# Substitutions in a minibinder against Hda

The target is DnaA regulatory inactivator Hda, a bacterial protein that restrains the initiation of DNA replication. Its site combines a leucine-rich loop near the N-terminus with a helical surface of hydrophobic and charged side chains.

Target sequence: MNQLGLPLALNTKMLWRNFSGDKNQQIIEFLANLFGQPSASVVYVYGGKSSGKTHLLQGCAFEALERSPRVVYLDFAQEMPDGILNGLEDNDWICIDNVNRLDENQQQELFDLYNRAAHTSVKLIVSGSVLPSELTLLKDLKTRLSLATIFCLESPDDKSKKDIIQQQMNERNLKIDRKIYDYLFKYYSRDLTDLLSAIDQLDEASLQQKNNITIPLFKQVLDI

Starting minibinder, 83 residues: MRFADLPDDELEARAREFKDFTVEFALAGRKQDARTYWELFKRAVRILRERGYPVDGLEGVVPPDADLTDEDVEEIAREARAA

Folding the sequences together gives this model.
């Protein structure tokens, strides 16, 4: 009917067609095959910072919305209302991002949801920072998550990071010299999130320039 | 069923539904949700165009192949209030 009460808060740049990584495509194929399955399924995905967990889950929600209005995406890195996990098993597709951030009451609510979902056709996709056994969560919840189908996302390698950064520069009509990539990786950061944030800062700073980015501009903008 | 698996008339109906959701969220000031359903609308319209199905009846103040800016969401809301 309507979902006007619960914001989905999806980012239109986090579609599966924009999701990089050849090994990660196997996870997408597995998730895509779940859409036709009649039984409940639980999938747990883990990986480090910038591994693509949020991109995968939000892309999954977009694909699910094509097929059903009964889709939930919740990111627990953000503040969430008390009790938001209660009664979700009536949905077709539930994405829970950043399970490592749940408080104790939310952990209990997720455990109860997991148990109720077993008697439904819901697909429950959960992300976390590490393997379930390594999470600081209620013992019963960790045990349940350990029974899920578990995937590890690989963080992008340096070549993939360069490709992602180059694509972002192209979308902004910014030119970047290969020597500047080497400089950034050596003197600033190898973390993709930091690098993308730096691009945003340089984009804002370079509006008077002819889309050329120089090492002196980098130093000035990034205070390095 | 994926959009690609739907007949033309059903896909058009689905596209109109997502455009209606976009308008409803725009009226509510929920810009990110409006953009979410607009992305689904764009996907449906793209497939209809590829099939040669007329999409003129689905067009509005923002072209169906364009992304929504915050200003576009506000304009959609203004148009809906004026109607």

All structures and binding outcomes here are predictions, with no experimental measurements behind them. Each variant is made from, and compared with, the working design, meaning the best so far. Substitutions are always in the binder.

## Glutamine 32 to valine, aspartate 33 to tryptophan

How do two hydrophobic replacements early in helix 2 fare?

Result: Predicted binding is far weaker, and no reliable pose emerges. The original pair hydrogen-bonds to the target backbone from Leu8 to Leu10. Losing those bonds may be responsible, though neither substitution is tested alone.

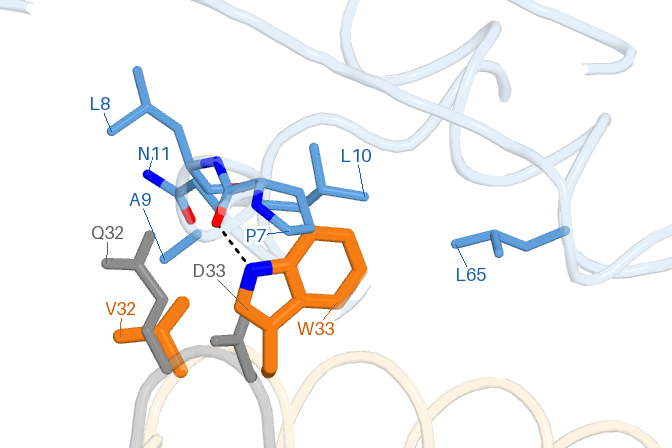
Glutamine 32 to valine and aspartate 33 to tryptophan near target Pro7 to Asn11, with old side chains gray, new ones orange and target residues blue. In every panel, a dashed line is a polar contact in that particular model; the text follows the consensus of the predictions, so the two can differ.

## Phenylalanine 21 to alanine

What follows from removing this ring from helix 1?

Result: The substitution is predicted to be neutral. Binder Phe21 only grazes target Met1, so there seems little to lose when alanine makes no lasting contact.

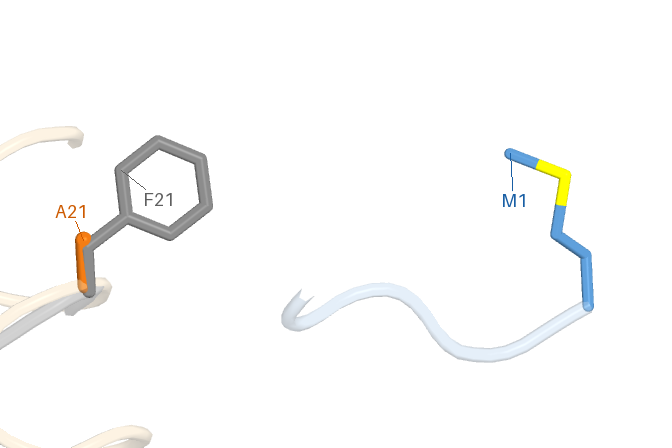
Phenylalanine 21 to alanine, with target Met1.

## Phenylalanine 21 to tryptophan

What about a larger ring there?

Result: Predicted binding is about the same. Tryptophan finds no stable partner on the target, and the working design keeps Phe21.

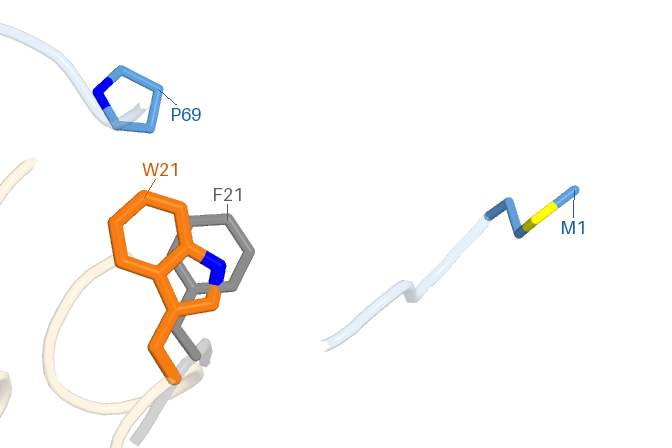
Phenylalanine 21 to tryptophan, with target Met1 and Pro69.

## Phenylalanine 3 to histidine, glutamate 24 to phenylalanine, threonine 36 to leucine

How do these changes across the opening loop and first two helices combine?

Result: The variant is predicted to bind far worse, and its placement is uncertain. Originally, binder Phe3 contacts target Glu66, Glu24 brushes target Leu4, and Thr36 rests against target Leu10 and Phe62. No single cause can be assigned.

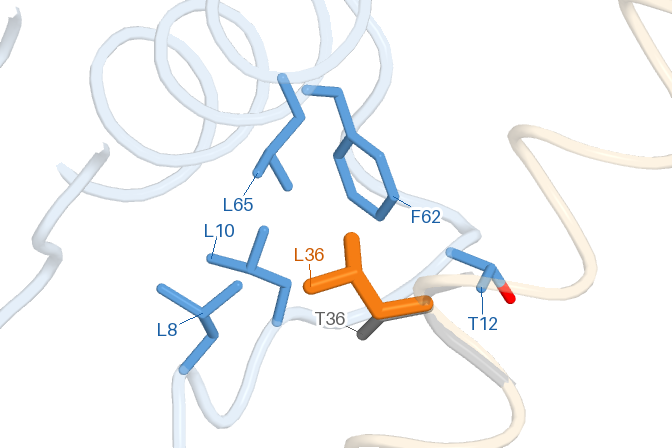
Threonine 36 to leucine, overlaid on the earlier pose, near target Leu10 and Phe62.

## Tyrosine 37 to phenylalanine

Does this helix 2 hydroxyl matter?

Result: Its removal is predicted to be neutral. The ring still meets target Leu8 and also reaches Gln3 and Leu65, suggesting that the hydroxyl is dispensable. The working design retains tyrosine.

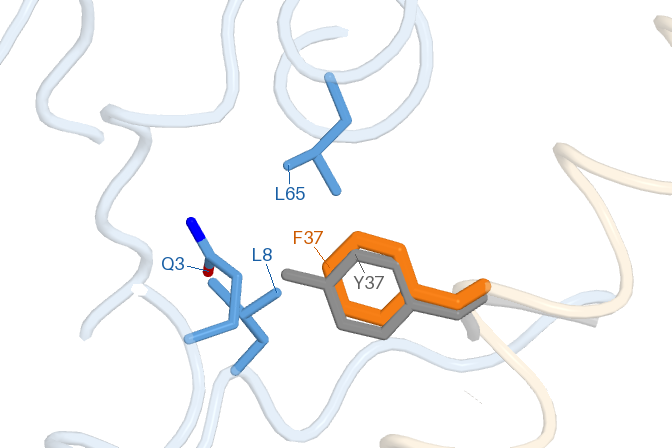
Tyrosine 37 to phenylalanine, with target Gln3, Leu8 and Leu65.

## Phenylalanine 3 to lysine, phenylalanine 25 to isoleucine

What happens when the opening loop and helix 1 each give up a ring?

Result: The pair is predicted to destabilize the complex greatly, leaving no dependable pose. The rings lie against target Glu66 and Leu4 respectively, and either replacement could be responsible.

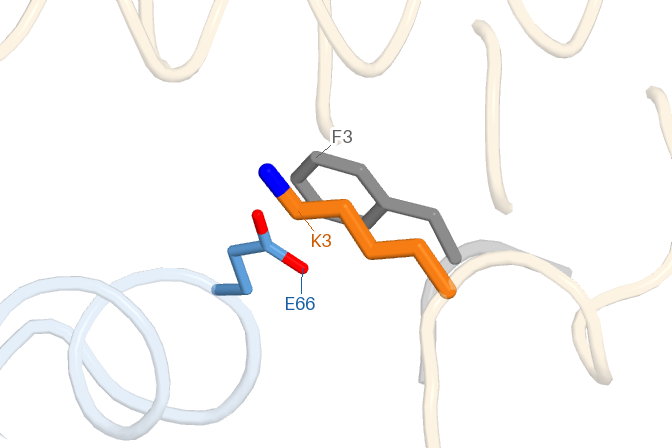
Phenylalanine 3 to lysine, with target Glu66.

## Arginine 30 to lysine, glutamate 39 to proline

How does a conservative loop change fare alongside proline in helix 2?

Result: This variant badly underperforms in silico and cannot be placed reliably. Binder Arg30 originally bonds to the backbone of target Leu4 and Leu6, while Glu39 forms a salt bridge with target Arg17. Proline cannot make that bridge and may distort the helix.

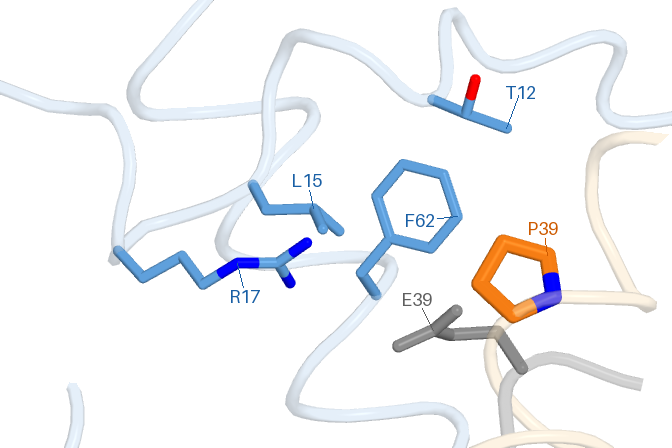
Glutamate 39 to proline, with target Leu15, Arg17 and Phe62.

## Aspartate 9 to glutamate, phenylalanine 25 to histidine, glutamine 32 to lysine

What do these polar replacements in helices 1 and 2 do?

Result: The variant is predicted to bind better and becomes the working design. Binder His25 trades packing against target Leu4 for contact with Pro7 and a hydrogen bond to the Gly5 backbone. Binder Lys32 still touches target Ala9 but loses glutamine's backbone bonds, and position 9 stays off the interface. Histidine's polar ring may suit the exposed loop backbone, but its contribution is not isolated.

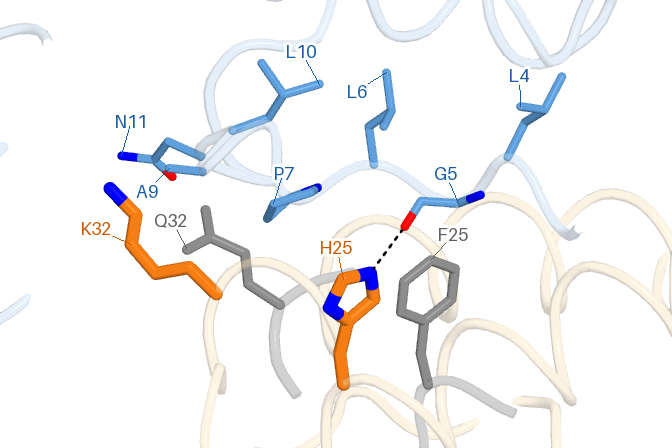
Phenylalanine 25 to histidine and glutamine 32 to lysine, near target Gly5, Pro7 and Ala9.

## Arginine 2 to phenylalanine, arginine 14 to asparagine, aspartate 33 to glutamate

What comes of removing two positive charges and lengthening a helix 2 acid?

Result: Predicted binding is weaker. Binder Phe2 removes a like-charge pairing with target Arg67, but Asn14 loses the bonds to the backbone of target Leu65 and Glu66. Binder Glu33 lies along the target loop without aspartate's bonds to Leu8 and Ala9. These losses plausibly outweigh the relief.

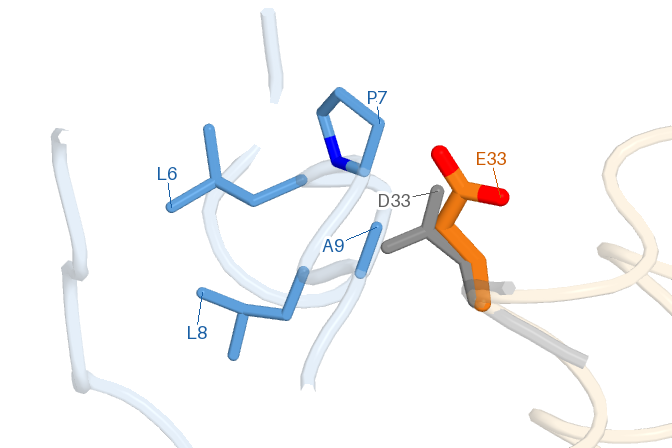
Aspartate 33 to glutamate, with target Leu6 to Ala9.

## Glutamate 39 to proline

What does this helix 2 substitution do alone?

Result: It is predicted to be strongly deleterious, with no trustworthy pose. Glutamate here packs against target Phe62. Proline lacks a backbone amide hydrogen and probably disrupts the binder's main contact helix.

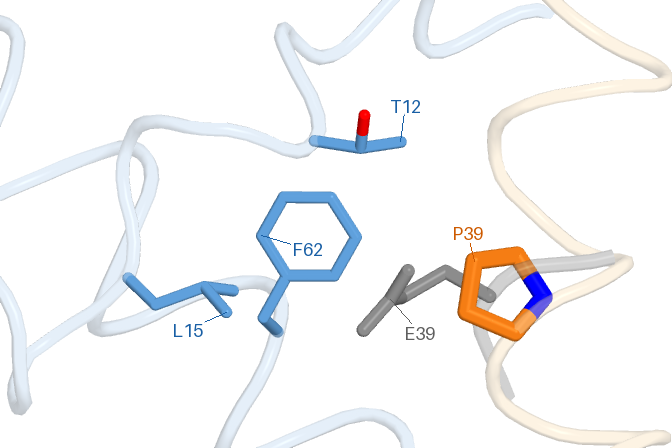
Glutamate 39 to proline, with target Thr12, Leu15 and Phe62.

## Methionine 1 to aspartate, threonine 36 to leucine, glutamate 39 to methionine

How does a more hydrophobic helix 2 fare with an acidic first residue?

Result: The variant is predicted to bind far worse. Position 1 stays peripheral, and binder Met39 touches target Thr12 and Phe62. Binder Leu36 packs more widely but lacks threonine's bond to the target Leu10 backbone. Hydrogen bonds to target Glu66 and a salt bridge to Glu63 also disappear, so the added bulk may unsettle polar contacts.

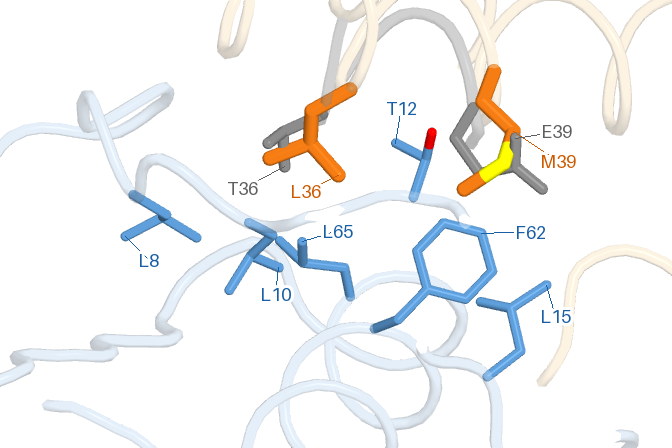
Threonine 36 to leucine and glutamate 39 to methionine, near target Leu10, Thr12 and Phe62.

## Phenylalanine 3 to asparagine

What does a small amide do in the opening loop?

Result: Predicted binding is essentially unchanged, although the pose shifts. Binder Asn3 bonds to the backbone of target Leu65 and Glu66, while binder Arg14 moves from those partners to target Arg67. This looks like an even exchange, and phenylalanine stays.

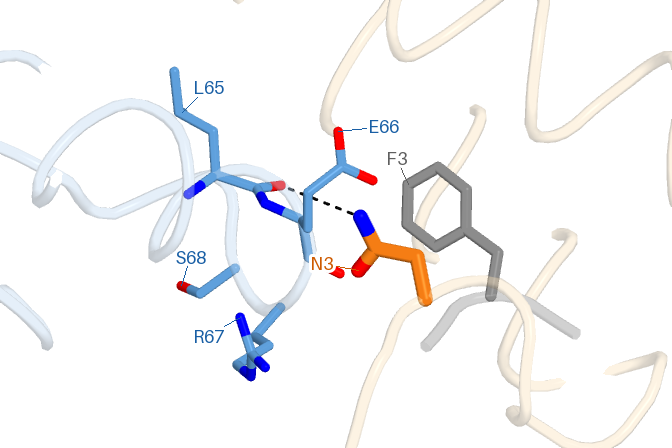
Phenylalanine 3 to asparagine, with the old binder overlaid on the new pose, near target Leu65 to Ser68.

## Arginine 43 to valine

How does a short, uncharged side chain fare at this helix 2 position?

Result: It is predicted to destabilize the complex severely. Arginine forms salt bridges with target Glu63 and Glu66, whereas valine hardly reaches Glu66. Since nothing else is substituted, this charge pairing appears to be a major anchor.

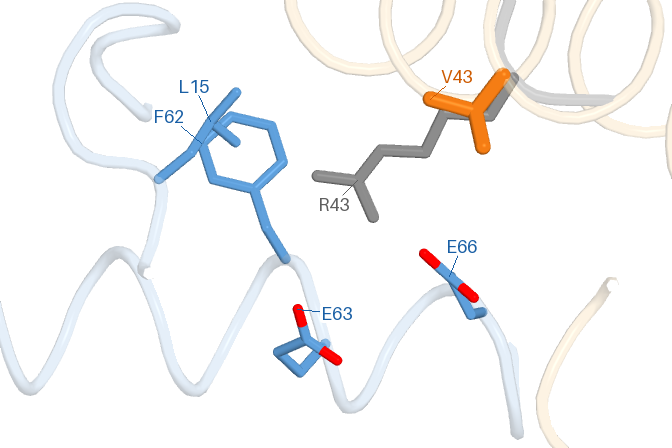
Arginine 43 to valine, near target Glu63 and Glu66.

## Lysine 32 to glutamate

Does reversing a charge early in helix 2 matter?

Result: The reversal is predicted to be neutral, and lysine stays. Packing against target Ala9 gives way to glancing contacts with Leu10, Asn11 and Thr12. These residues are uncharged, which may explain the indifference.

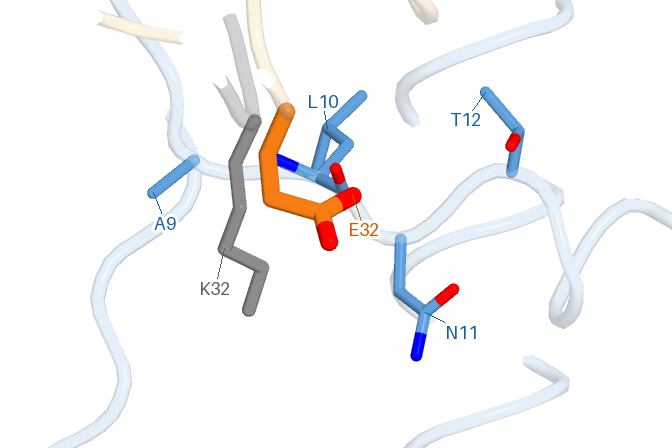
Lysine 32 to glutamate, with target Ala9 to Thr12.

## Phenylalanine 21 to alanine

How does this helix 1 substitution behave in the current working design?

Result: Predicted binding is stronger, and alanine is carried forward. The ring now lies against target Gln3, Leu4 and Gly5, of which alanine keeps only Leu4. Binder Glu17 and Phe18 gain contact with that leucine, so the loop may settle differently. The earlier neutral outcome suggests that context matters.

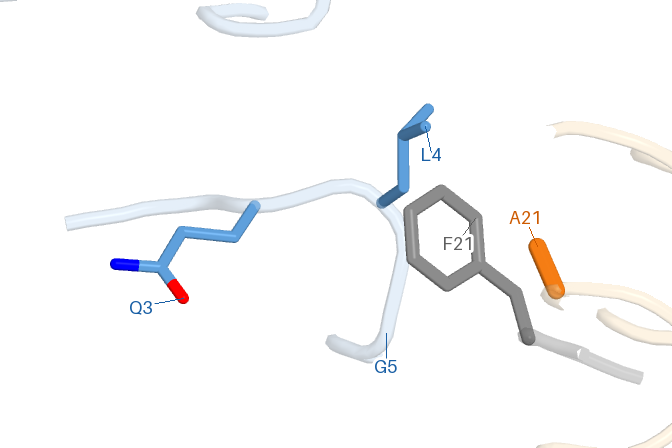
Phenylalanine 21 to alanine, with target Gln3, Leu4 and Gly5.

## Glutamate 17 to isoleucine, histidine 25 to asparagine, arginine 43 to glutamate

What happens when two helix 1 changes accompany a helix 2 charge reversal?

Result: The variant underperforms heavily in silico, without a credible pose. Binder Glu17 and His25 previously contact the target's N-terminal loop. Repulsion between binder Glu43 and target Glu63 and Glu66 is a likely contributor, though not isolated.

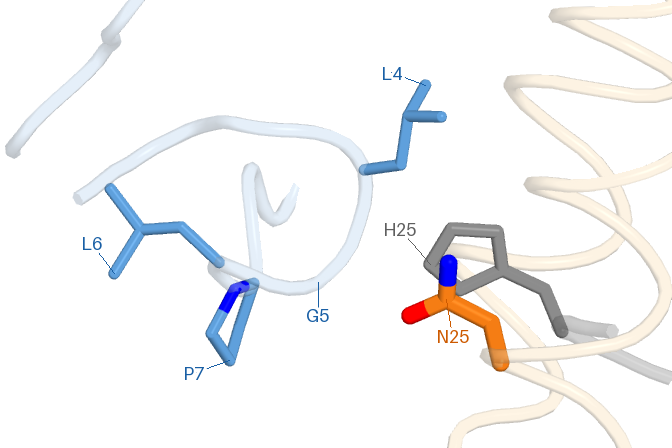
Histidine 25 to asparagine, with target Leu4 to Pro7.

## Phenylalanine 18 to alanine, valine 73 to isoleucine

What follows from less bulk in helix 1 and slightly more in helix 3?

Result: The pair is predicted to be beneficial and joins the working design. Neither new residue steadily touches the target. Binder positions 17 and 18 release target Leu4, and binder His25 releases target Gly5. Binder Glu39 gains target Leu15, while binder Lys42 approaches the like-charged target Arg17. These contacts do not readily explain the gain.

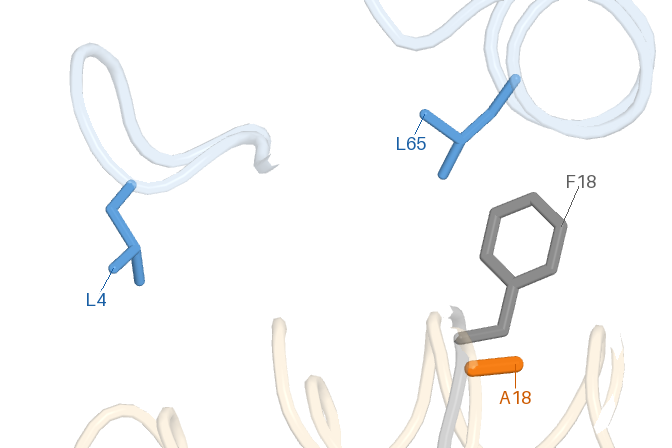
Phenylalanine 18 to alanine, with target Leu4 and Leu65.

## Histidine 25 to tyrosine, tyrosine 37 to histidine, arginine 43 to aspartate

How does exchanging rings between helices 1 and 2 combine with a new acid?

Result: Predicted binding is far weaker. Binder Tyr25 gains contacts with target Leu4 and Gly5, but binder His37 loses target Leu65. Binder Asp43 replaces the salt bridges with a negative charge beside target Glu66, probably a costly trade.

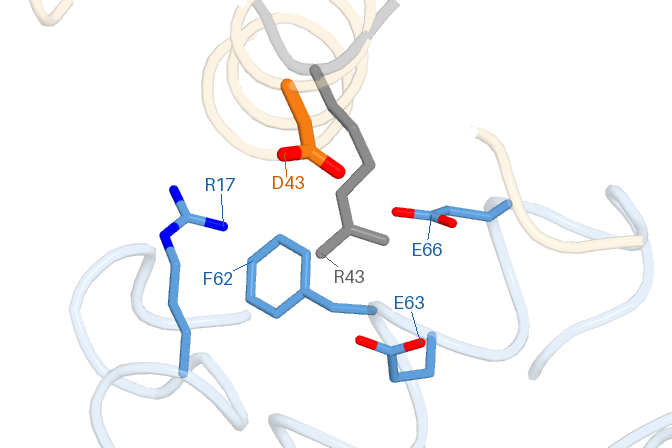
Arginine 43 to aspartate, near target Arg17, Glu63 and Glu66.

## The final design and what Hda wants from a binder

The best design is predicted to bind far better than the start, with a confidently modelled interface. It carries aspartate 9 to glutamate, phenylalanine 18 to alanine, phenylalanine 21 to alanine, phenylalanine 25 to histidine, glutamine 32 to lysine and valine 73 to isoleucine.

Final sequence: MRFADLPDEELEARAREAKDATVEHALAGRKKDARTYWELFKRAVRILRERGYPVDGLEGVVPPDADLTDEDIEEIAREARAA

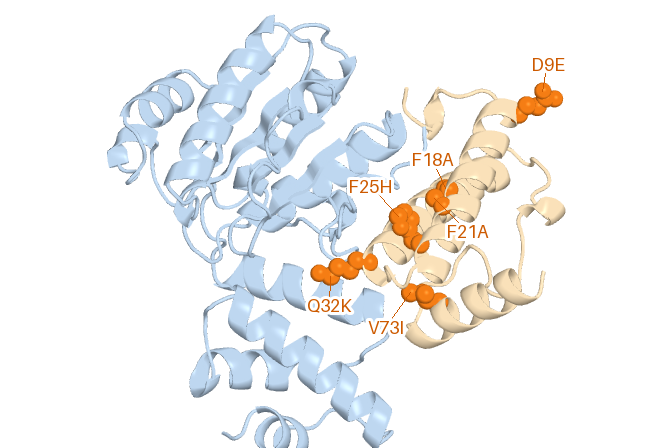
The final complex, with the target pale blue, the binder pale orange and side chains that differ from the start as orange spheres.

The predictions favor an interface carried by binder helix 2. Arginine at position 43, paired with target Glu63 and Glu66, has the clearest support. Aspartate at 33 bonds to the target's loop backbone and compact threonine at 36 meets target Phe62, although both are only changed in combinations. An aromatic ring at 37, glutamate at 39 and leucine at 40 cover the target's hydrophobic patch around Phe62 and Leu65.

Elsewhere on the binder, the predictions favor keeping Arg14 within reach of the target backbone and, in the later designs, alanine at 21, plus alanine at 18 together with isoleucine at 73. Position 32 accepts either charge. They disfavor proline at 39, valine or an acid at 43, and combinations that trade helix 2's polar contacts for hydrophobic bulk.